Designing a nanobody against a Diaporthales HMA domain-containing protein

The target is an HMA domain-containing protein from Diaporthales, or possibly one domain of it. Its site comprises one face of a helix, a neighboring strand and the end of the chain.

Target sequence: MADSQTFKYHVAMSCGGCSGAVTRVLTKAKDNGDVDNFNVNLKGQYAEFTTKPSNEDAIFQKISKTGKATHKWDSWAAENPEDAAKAEKEAAEEAAKQE

Starting nanobody, numbered sequentially along the chain: QVQLVESGGGLAKPGGSLRLSCVATGTISHINYMGWYRQAPGKDRELVAEINSDRITEYADSVKGRFTISRDDAKNAVYLQMSDLKSEDTAVYYCNIIIIYIKRGNVVADSYWGQGTRVTVSS

Computed backbone of the complex, before any changes:
């Protein structure tokens, strides 16, 4: 618990099926106790999950095996600043529409 | 609110066959994933087989070629055909479904588990 951190990854999710596969992976990890909680955001093109740092890579590998390009958010955003800004803006706009 | 009812477990001899069934009831819109897990005494629960709504399947290596998963969306049912059974297949088998939807931009999943059905393969 005290060692858990939230890790954020860009996941290239172009459709509902894409986000579903990532969500399945994280749901199983949560059911298993390997992840404390997670959030998958289609407009933001990201997945974030809270786990011990020793588990981070295992969870990352499982997300990557869904076949979606998956990268640490900060690295991806540095390489894709316009896309990252757009995704963050769209996620914020979607969240603001309704609680 | 979803309830899962498993059936078809029991006693089998090595080389024998069993067919497990699981029917989901309640308020159900669309089931994204349906699957079977098993847990032997003193071991962790492991995936046996899973099938998504496009009928793409995944199997544990230990059961490939022997077990077949299928689903019937009209009945909200998932089946596991078990052939060439071995003593190491002895376990409680659990049905799992995952229902996925979007809520305020976030992808949300509801995961449901059955009570389990026992499979015993005696040598």
């Amino acid at each position: 618990m005290a060692d858990s951190q939230t890790f954020k990854y860009h996941v290239a999710m172009s459709c509902g099926g894409c986000s579903g596969a990532v969500t399945r992976v994280l749901t199983k990890a949560k059911d298993n106790g390997d992840v404390d909680n997670f959030n998958v955001n289609l407009k933001g093109q990201y997945a974030e999950f809270t786990t011990k740092p020793s588990n981070e890579d295992a969870i990352f590998q499982k997300i990557s095996k869904t076949g979606k390009a998956t990268h640490k958010w900060d690295s991806w955003a540095a390489e894709n600043p316009e896309d990252a800004a757009k995704a963050e803006k769209e996620a914020a706009e979607e969240a603001a529409k309704q609680e | 609110q979803v309830q899962l009812v498993e059936s078809g477990g029991g006693l089998a001899k090595p080389g024998g066959s069993l067919r497990l069934s699981c029917v989901a009831t309640g308020t159900i819109s669309h089931i994204n994933y349906m699957g079977w897990y098993r847990q032997a005494p003193g071991k962790d629960r492991e995936l046996v087989a899973e099938i998504n709504s496009d009928r793409i399947t995944e199997y544990a290596d230990s059961v490939k070629g022997r077990f077949t998963i299928s689903r019937d969306d009209a009945k909200n049912a998932v089946y596991l055909q078990m052939s060439d059974l071995k003593s190491e297949d002895t376990a409680v088998y659990y049905c799992n479904i995952i229902i996925i939807y979007i809520k305020r931009g976030n992808v949300v999943a509801d995961s449901y588990w059955g009570q389990g059905t026992r499979v015993t393969v005696s040598s």

All structures and outcomes here come from computer prediction, not from an assay. Each trial makes one mutation in the template, the best binder so far, which is initially the starting nanobody.

1. Binder Tyr33, in CDR1, rests against target Gly20 and Arg24. Does predicted binding survive intact with tryptophan in place of Tyr33? Result: No, it weakens sharply. No reliable pose emerges, perhaps because the larger ring fits poorly so close to the helix.

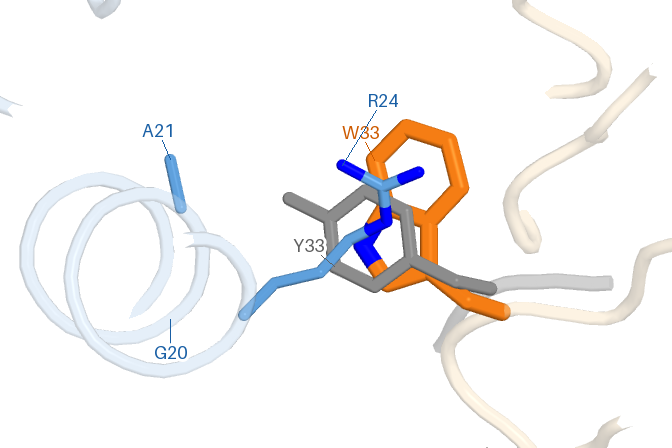
Tryptophan (orange) in place of Tyr33 (gray), with target Gly20, Ala21 and Arg24 (blue). In every panel, a dashed line is a polar contact in that particular model; the text follows the consensus of the predictions, so the two can differ.

2. Binder Ser111, in CDR3, hydrogen-bonds to target Asp31. Does glycine in place of Ser111 sacrifice predicted binding strength? Result: Yes, a great deal, and the pose becomes uncertain. Glycine has no hydroxyl to offer the carboxylate and may also loosen the loop.

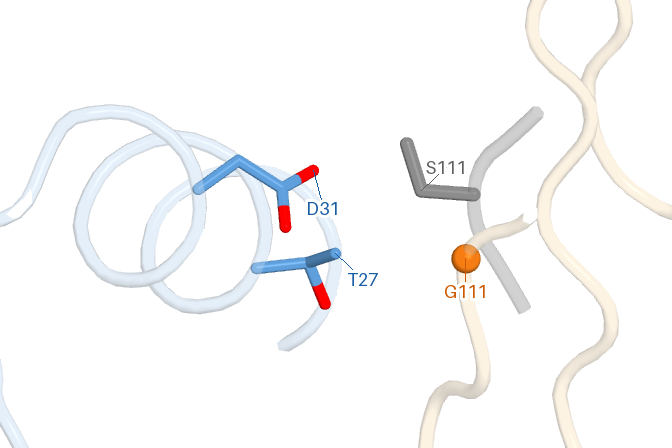
Glycine in place of Ser111, with target Thr27 and Asp31.

3. Does histidine in place of Ser111, the partner of target Asp31, improve modelled binding, or is it a liability? Result: It's a major liability, leaving no dependable pose. Histidine can form hydrogen bonds too, so serine's small size and geometry probably matter.

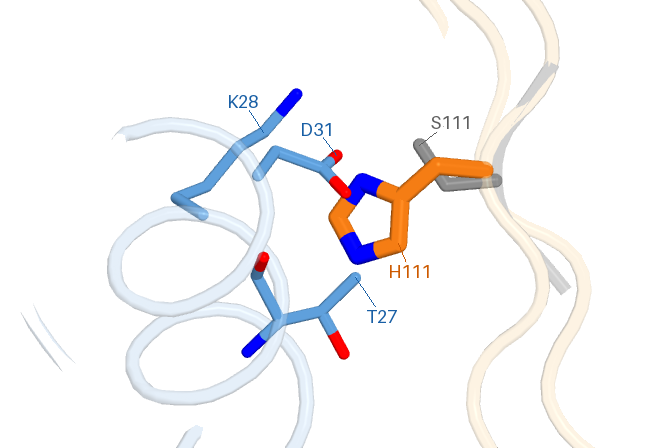
Histidine in place of Ser111, overlaid on the template's pose, with target Thr27, Lys28 and Asp31.

4. Binder Asn96, at the base of CDR3, makes no lasting target contact. Does computed binding survive intact with lysine in place of Asn96? Result: No, it weakens greatly, and the binder's placement is unclear. Repulsion from target Lys28 is conceivable, as is a disturbed loop base.

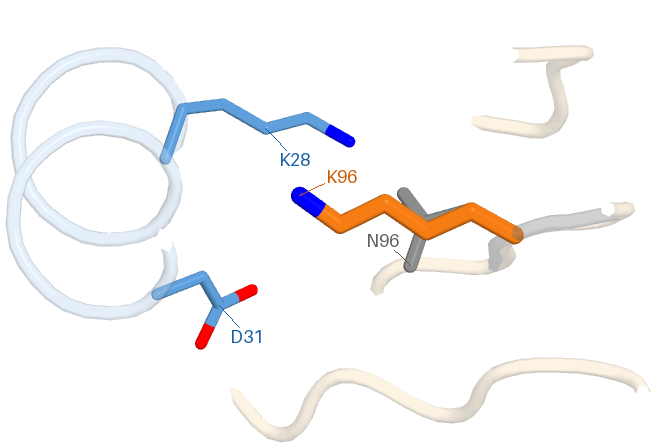
Lysine in place of Asn96, overlaid on the template's pose, with target Lys28 and Asp31.

5. Does aspartate in place of Tyr33, whose ring covers target Gly20 and Arg24, sacrifice expected binding strength? Result: Yes, heavily, with no trustworthy pose. An acid could in principle pair with arginine, but that apparently cannot replace the ring's packing.

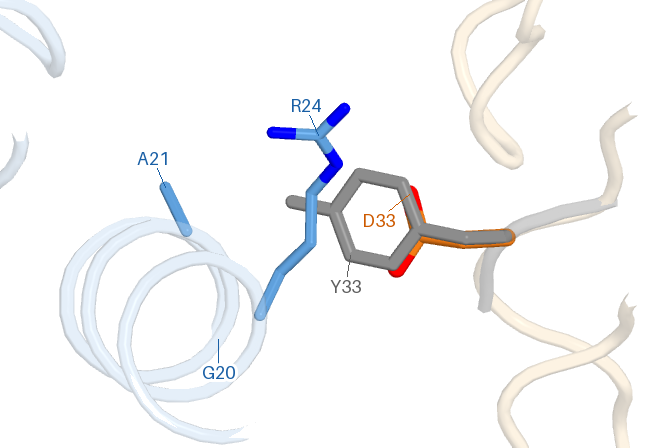
Aspartate in place of Tyr33, overlaid on the template's pose, with target Gly20 and Arg24.

6. Binder Glu50, in CDR2, lies against target Arg24 and forms salt bridges with it and Lys28. Does aspartate in place of Glu50 improve predicted binding, or is it a liability? Result: It's a severe liability, and the pose is unresolved. The charge is unchanged, so the shorter side chain probably lacks the necessary reach.

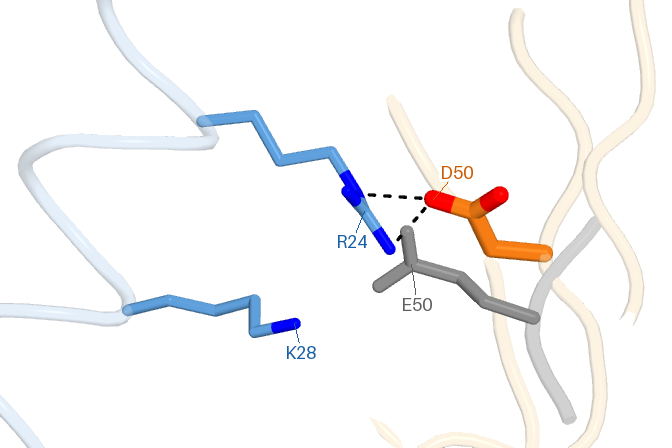
Aspartate in place of Glu50, with target Arg24 and Lys28.

7. Binder Ile98, in CDR3, presses against target Thr27. Does modelled binding survive intact with arginine in place of Ile98? Result: No, it falls steeply, and no convincing pose remains. A long, positive side chain likely suits neither this packing role nor the nearby target Arg24 and Lys28.

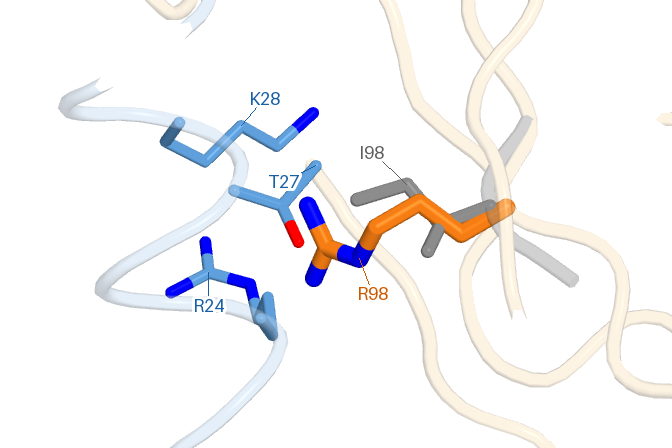
Arginine in place of Ile98, overlaid on the template's pose, with target Arg24, Thr27 and Lys28.

8. Does glycine in place of Glu50, the acid pairing with target Arg24 and Lys28, sacrifice computed binding strength? Result: Yes, much of it. The binder has no settled position, plausibly because removing the side chain removes both charge pairing and packing.

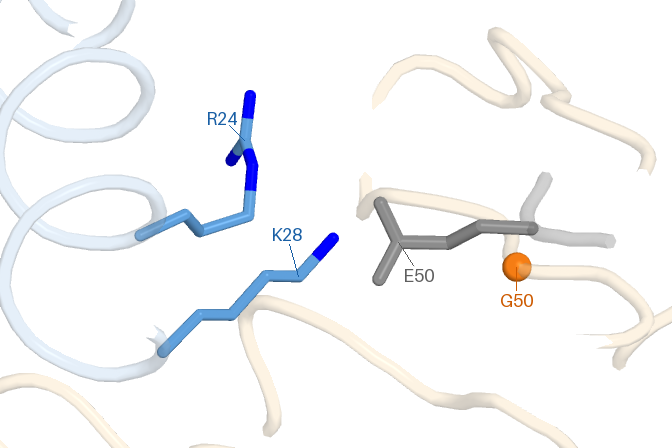
Glycine in place of Glu50, with target Arg24 and Lys28.

9. Does serine in place of Asn96, which has no regular target partner, improve expected binding, or is it a liability? Result: It's a large liability, with an uncertain pose. Serine is small and neutral, so bulk and charge alone cannot explain this position's sensitivity.

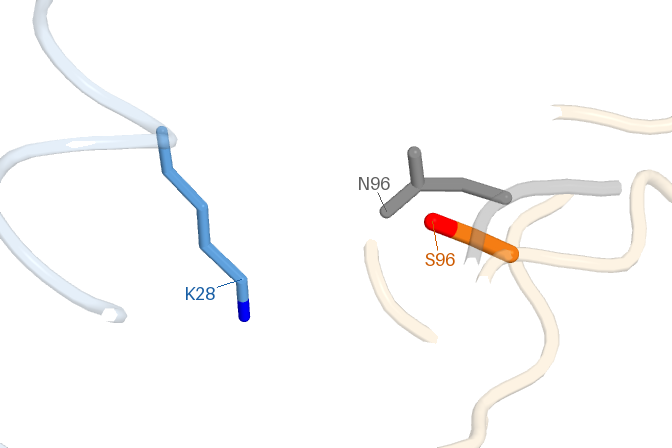
Serine in place of Asn96, with target Lys28.

10. Does predicted binding survive intact with tyrosine in place of Asn96, a residue without sustained target contact? Result: No, it weakens, though less than with lysine or serine. The pose is again unreliable, and the contacts do not explain why a ring costs less.

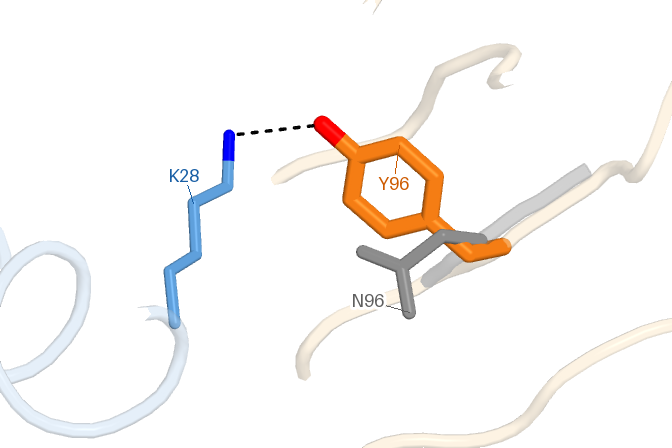
Tyrosine in place of Asn96, with target Lys28.

11. Does lysine in place of Tyr33, which leans on target Gly20 and Arg24, sacrifice modelled binding strength? Result: Yes, severely, and no clear pose emerges. Trading a flat ring for a flexible, positive chain probably loses packing and may repel the arginine.

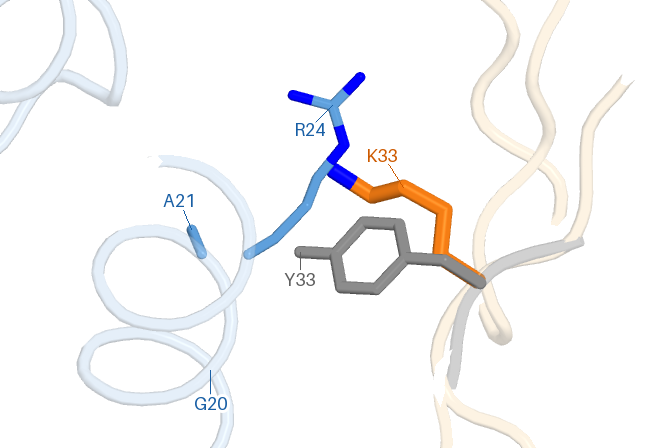
Lysine in place of Tyr33, overlaid on the template's pose, with target Gly20 and Arg24.

12. Does proline in place of Ile98, the packing partner of target Thr27, improve computed binding, or is it a liability? Result: It's a serious liability, leaving the pose in doubt. Proline offers less nonpolar surface and lacks a backbone NH, so it may both weaken packing and distort CDR3.

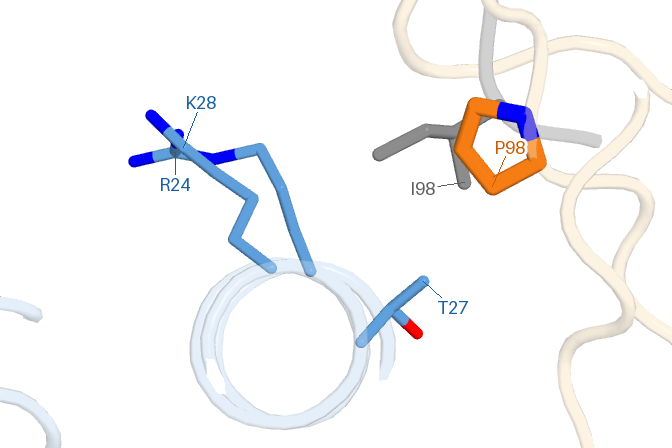
Proline in place of Ile98, with target Arg24, Thr27 and Lys28.

13. Binder Ala109, in CDR3, also sits against target Thr27. Does expected binding survive intact with glutamine in place of Ala109? Result: No, it weakens, and the binder cannot be placed with confidence. A space that suits a methyl group may be too tight for a long, polar side chain.

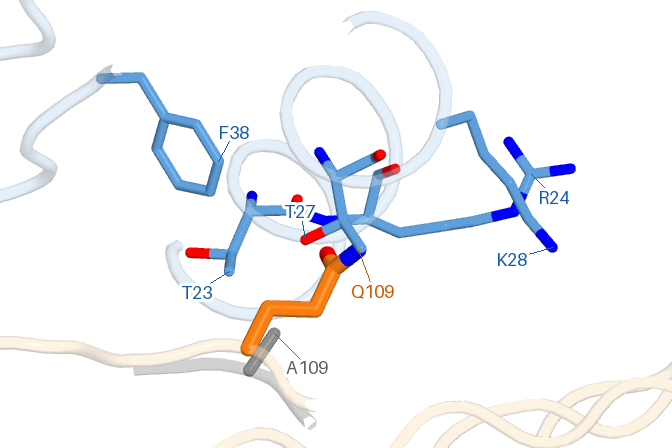
Glutamine in place of Ala109, overlaid on the template's pose, with target Thr23, Thr27 and Phe38.

14. Does leucine in place of Tyr33, the ring against target Gly20 and Arg24, sacrifice predicted binding strength? Result: Yes, the loss is large, with no firm pose. Hydrophobicity alone seems insufficient, and the four replacements together suggest that tyrosine's particular shape, perhaps with its hydroxyl, matters.

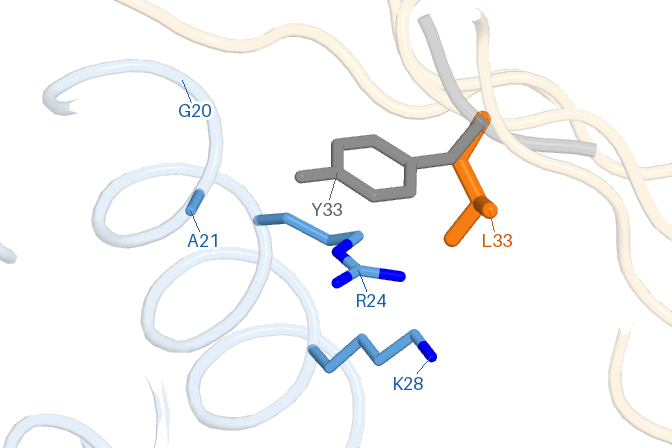
Leucine in place of Tyr33, with target Gly20, Ala21, Arg24 and Lys28.

15. Binder Arg104, in CDR3, touches target Gln98 and forms a salt bridge with target Glu99. Does glutamate in place of Arg104 improve modelled binding, or is it a liability? Result: Neither; it's about neutral, and the template stays. Glutamate keeps the Gln98 contact without the salt bridge, suggesting that charge pairing at the target's tail contributes little.

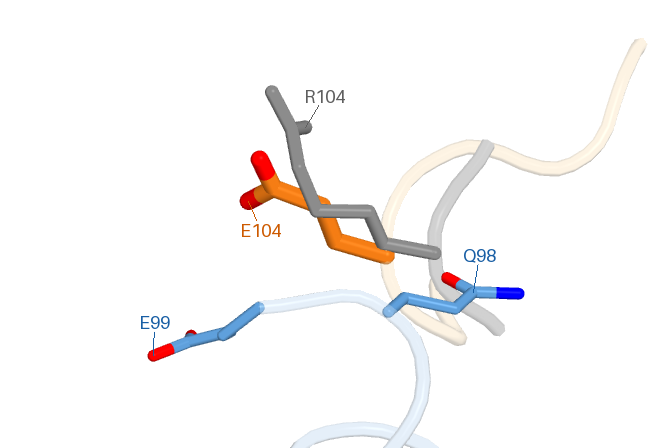
Glutamate in place of Arg104, with target Gln98 and Glu99.

16. Does computed binding survive intact with glutamine in place of Asn96, which does not consistently touch the target? Result: No, it drops sharply, with no dependable pose. Even the same amide on a longer arm is costly. Asparagine may support the shape of CDR3, though the target contacts cannot establish this.

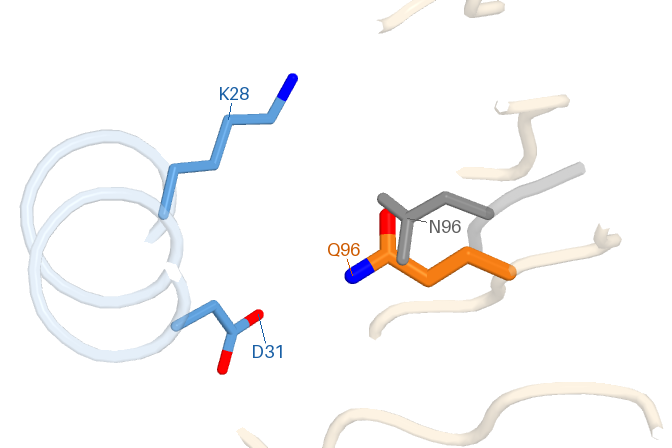
Glutamine in place of Asn96, with target Lys28 and Asp31.

17. Binder Ile102, in CDR3, has no persistent target contact. Does proline in place of Ile102 sacrifice predicted binding strength? Result: No, strength improves, and the mutation joins the template. Proline makes no lasting contact either, so the benefit is probably indirect: its restricted backbone may hold the loop in a shape that suits the site.

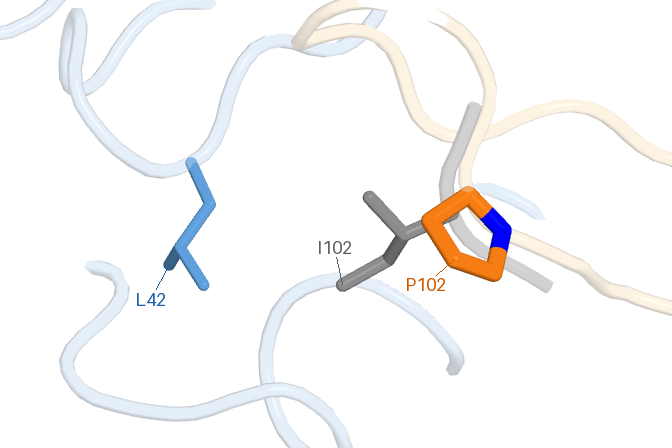
Proline in place of Ile102, with target Leu42.

18. Binder Val107, in CDR3, nestles against target Thr23 and Val40 and shares a backbone-to-backbone hydrogen bond with the latter. Does asparagine in place of Val107 improve modelled binding, or is it a liability? Result: It improves modelled binding and joins Pro102 in the template. Asparagine keeps the backbone bond and Thr23 packing, and adds hydrogen bonds to target Thr23 and to the side chain and backbone of target Ser19. Matching these polar groups apparently outweighs the lost packing, both against target Val40 and between binder Trp113 and target Asp31.

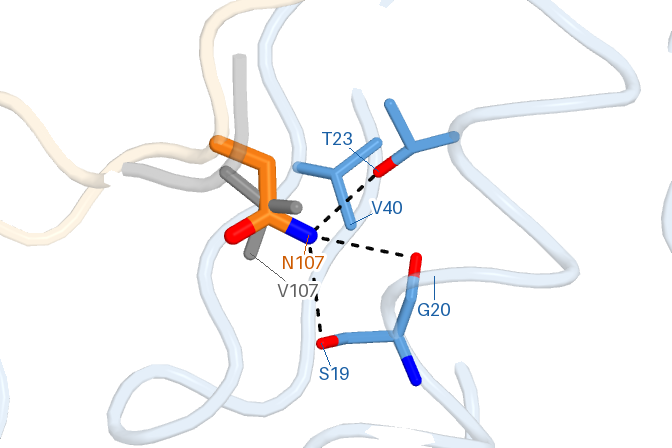
Asparagine in place of Val107, with target Ser19, Gly20, Thr23 and Val40.

19. Binder Glu58, in CDR2, forms a salt bridge with target Arg24 in the starting design but only grazes it in the current template. Does expected binding survive intact with aspartate in place of Glu58? Result: Yes, essentially intact, and the template is unchanged. Aspartate has no regular target contact, which suggests that this interaction is already marginal.

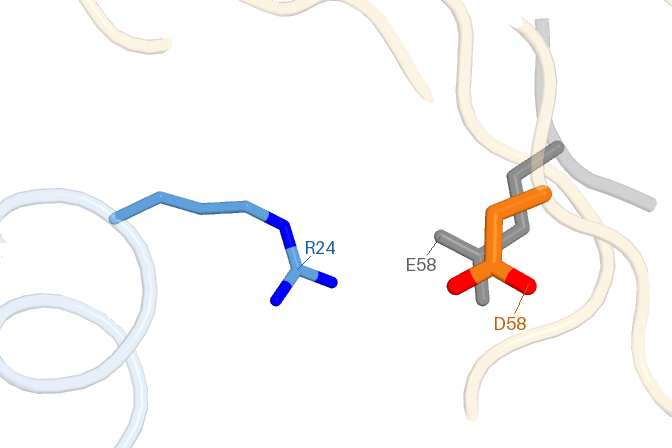
Aspartate in place of Glu58, with target Arg24.

The best design carries proline in place of Ile102 and asparagine in place of Val107. Its predicted binding is far better than the starting nanobody's, although confidence in the modelled interface is only moderate.

Final sequence: QVQLVESGGGLAKPGGSLRLSCVATGTISHINYMGWYRQAPGKDRELVAEINSDRITEYADSVKGRFTISRDDAKNAVYLQMSDLKSEDTAVYYCNIIIIYPKRGNNVADSYWGQGTRVTVSS

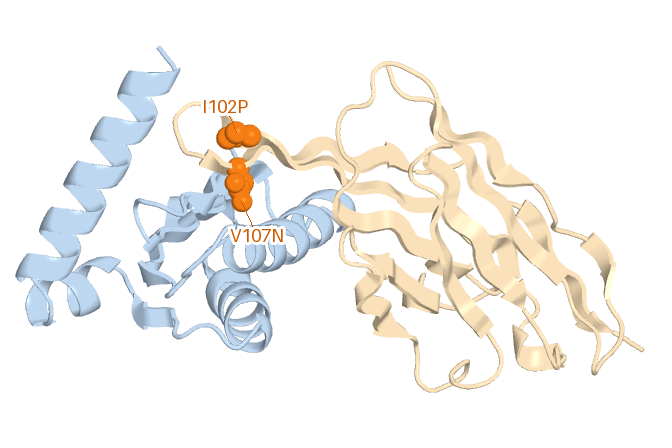
The final complex, with the target pale blue, the binder pale orange, and binder Pro102 and Asn107 as orange spheres.

Along the target helix, the predictions favor binder Tyr33 over target Gly20 and Arg24, a full-length glutamate at binder position 50 to reach that arginine, and the small hydroxyl side chain of binder Ser111 for target Asp31. Around target Thr27, they favor the binder's nonpolar Ile98 and compact Ala109. Binder position 107 does better with an amide that can hydrogen-bond to target Ser19 and Thr23 while its backbone pairs with the strand. The binder's Asn96 and Pro102 are preferred despite lacking steady contacts, possibly for loop shape.

Other contacts in the final model are untested by mutation: binder Tyr37 with target Lys28, binder Ile100 with target Gly20 and Thr23, binder Gly105 with target Gln98, binder Asn106 with target Asn39 and Asn41, and a hydrogen bond from binder Trp113 to target Asp31. Binder positions 58 and 104 each tolerate the one replacement tried. The predictions argue against replacing the binder's Tyr33 or Asn96, shortening Glu50, putting arginine or proline at 98, enlarging Ala109 to glutamine, or exchanging Ser111 for glycine or histidine.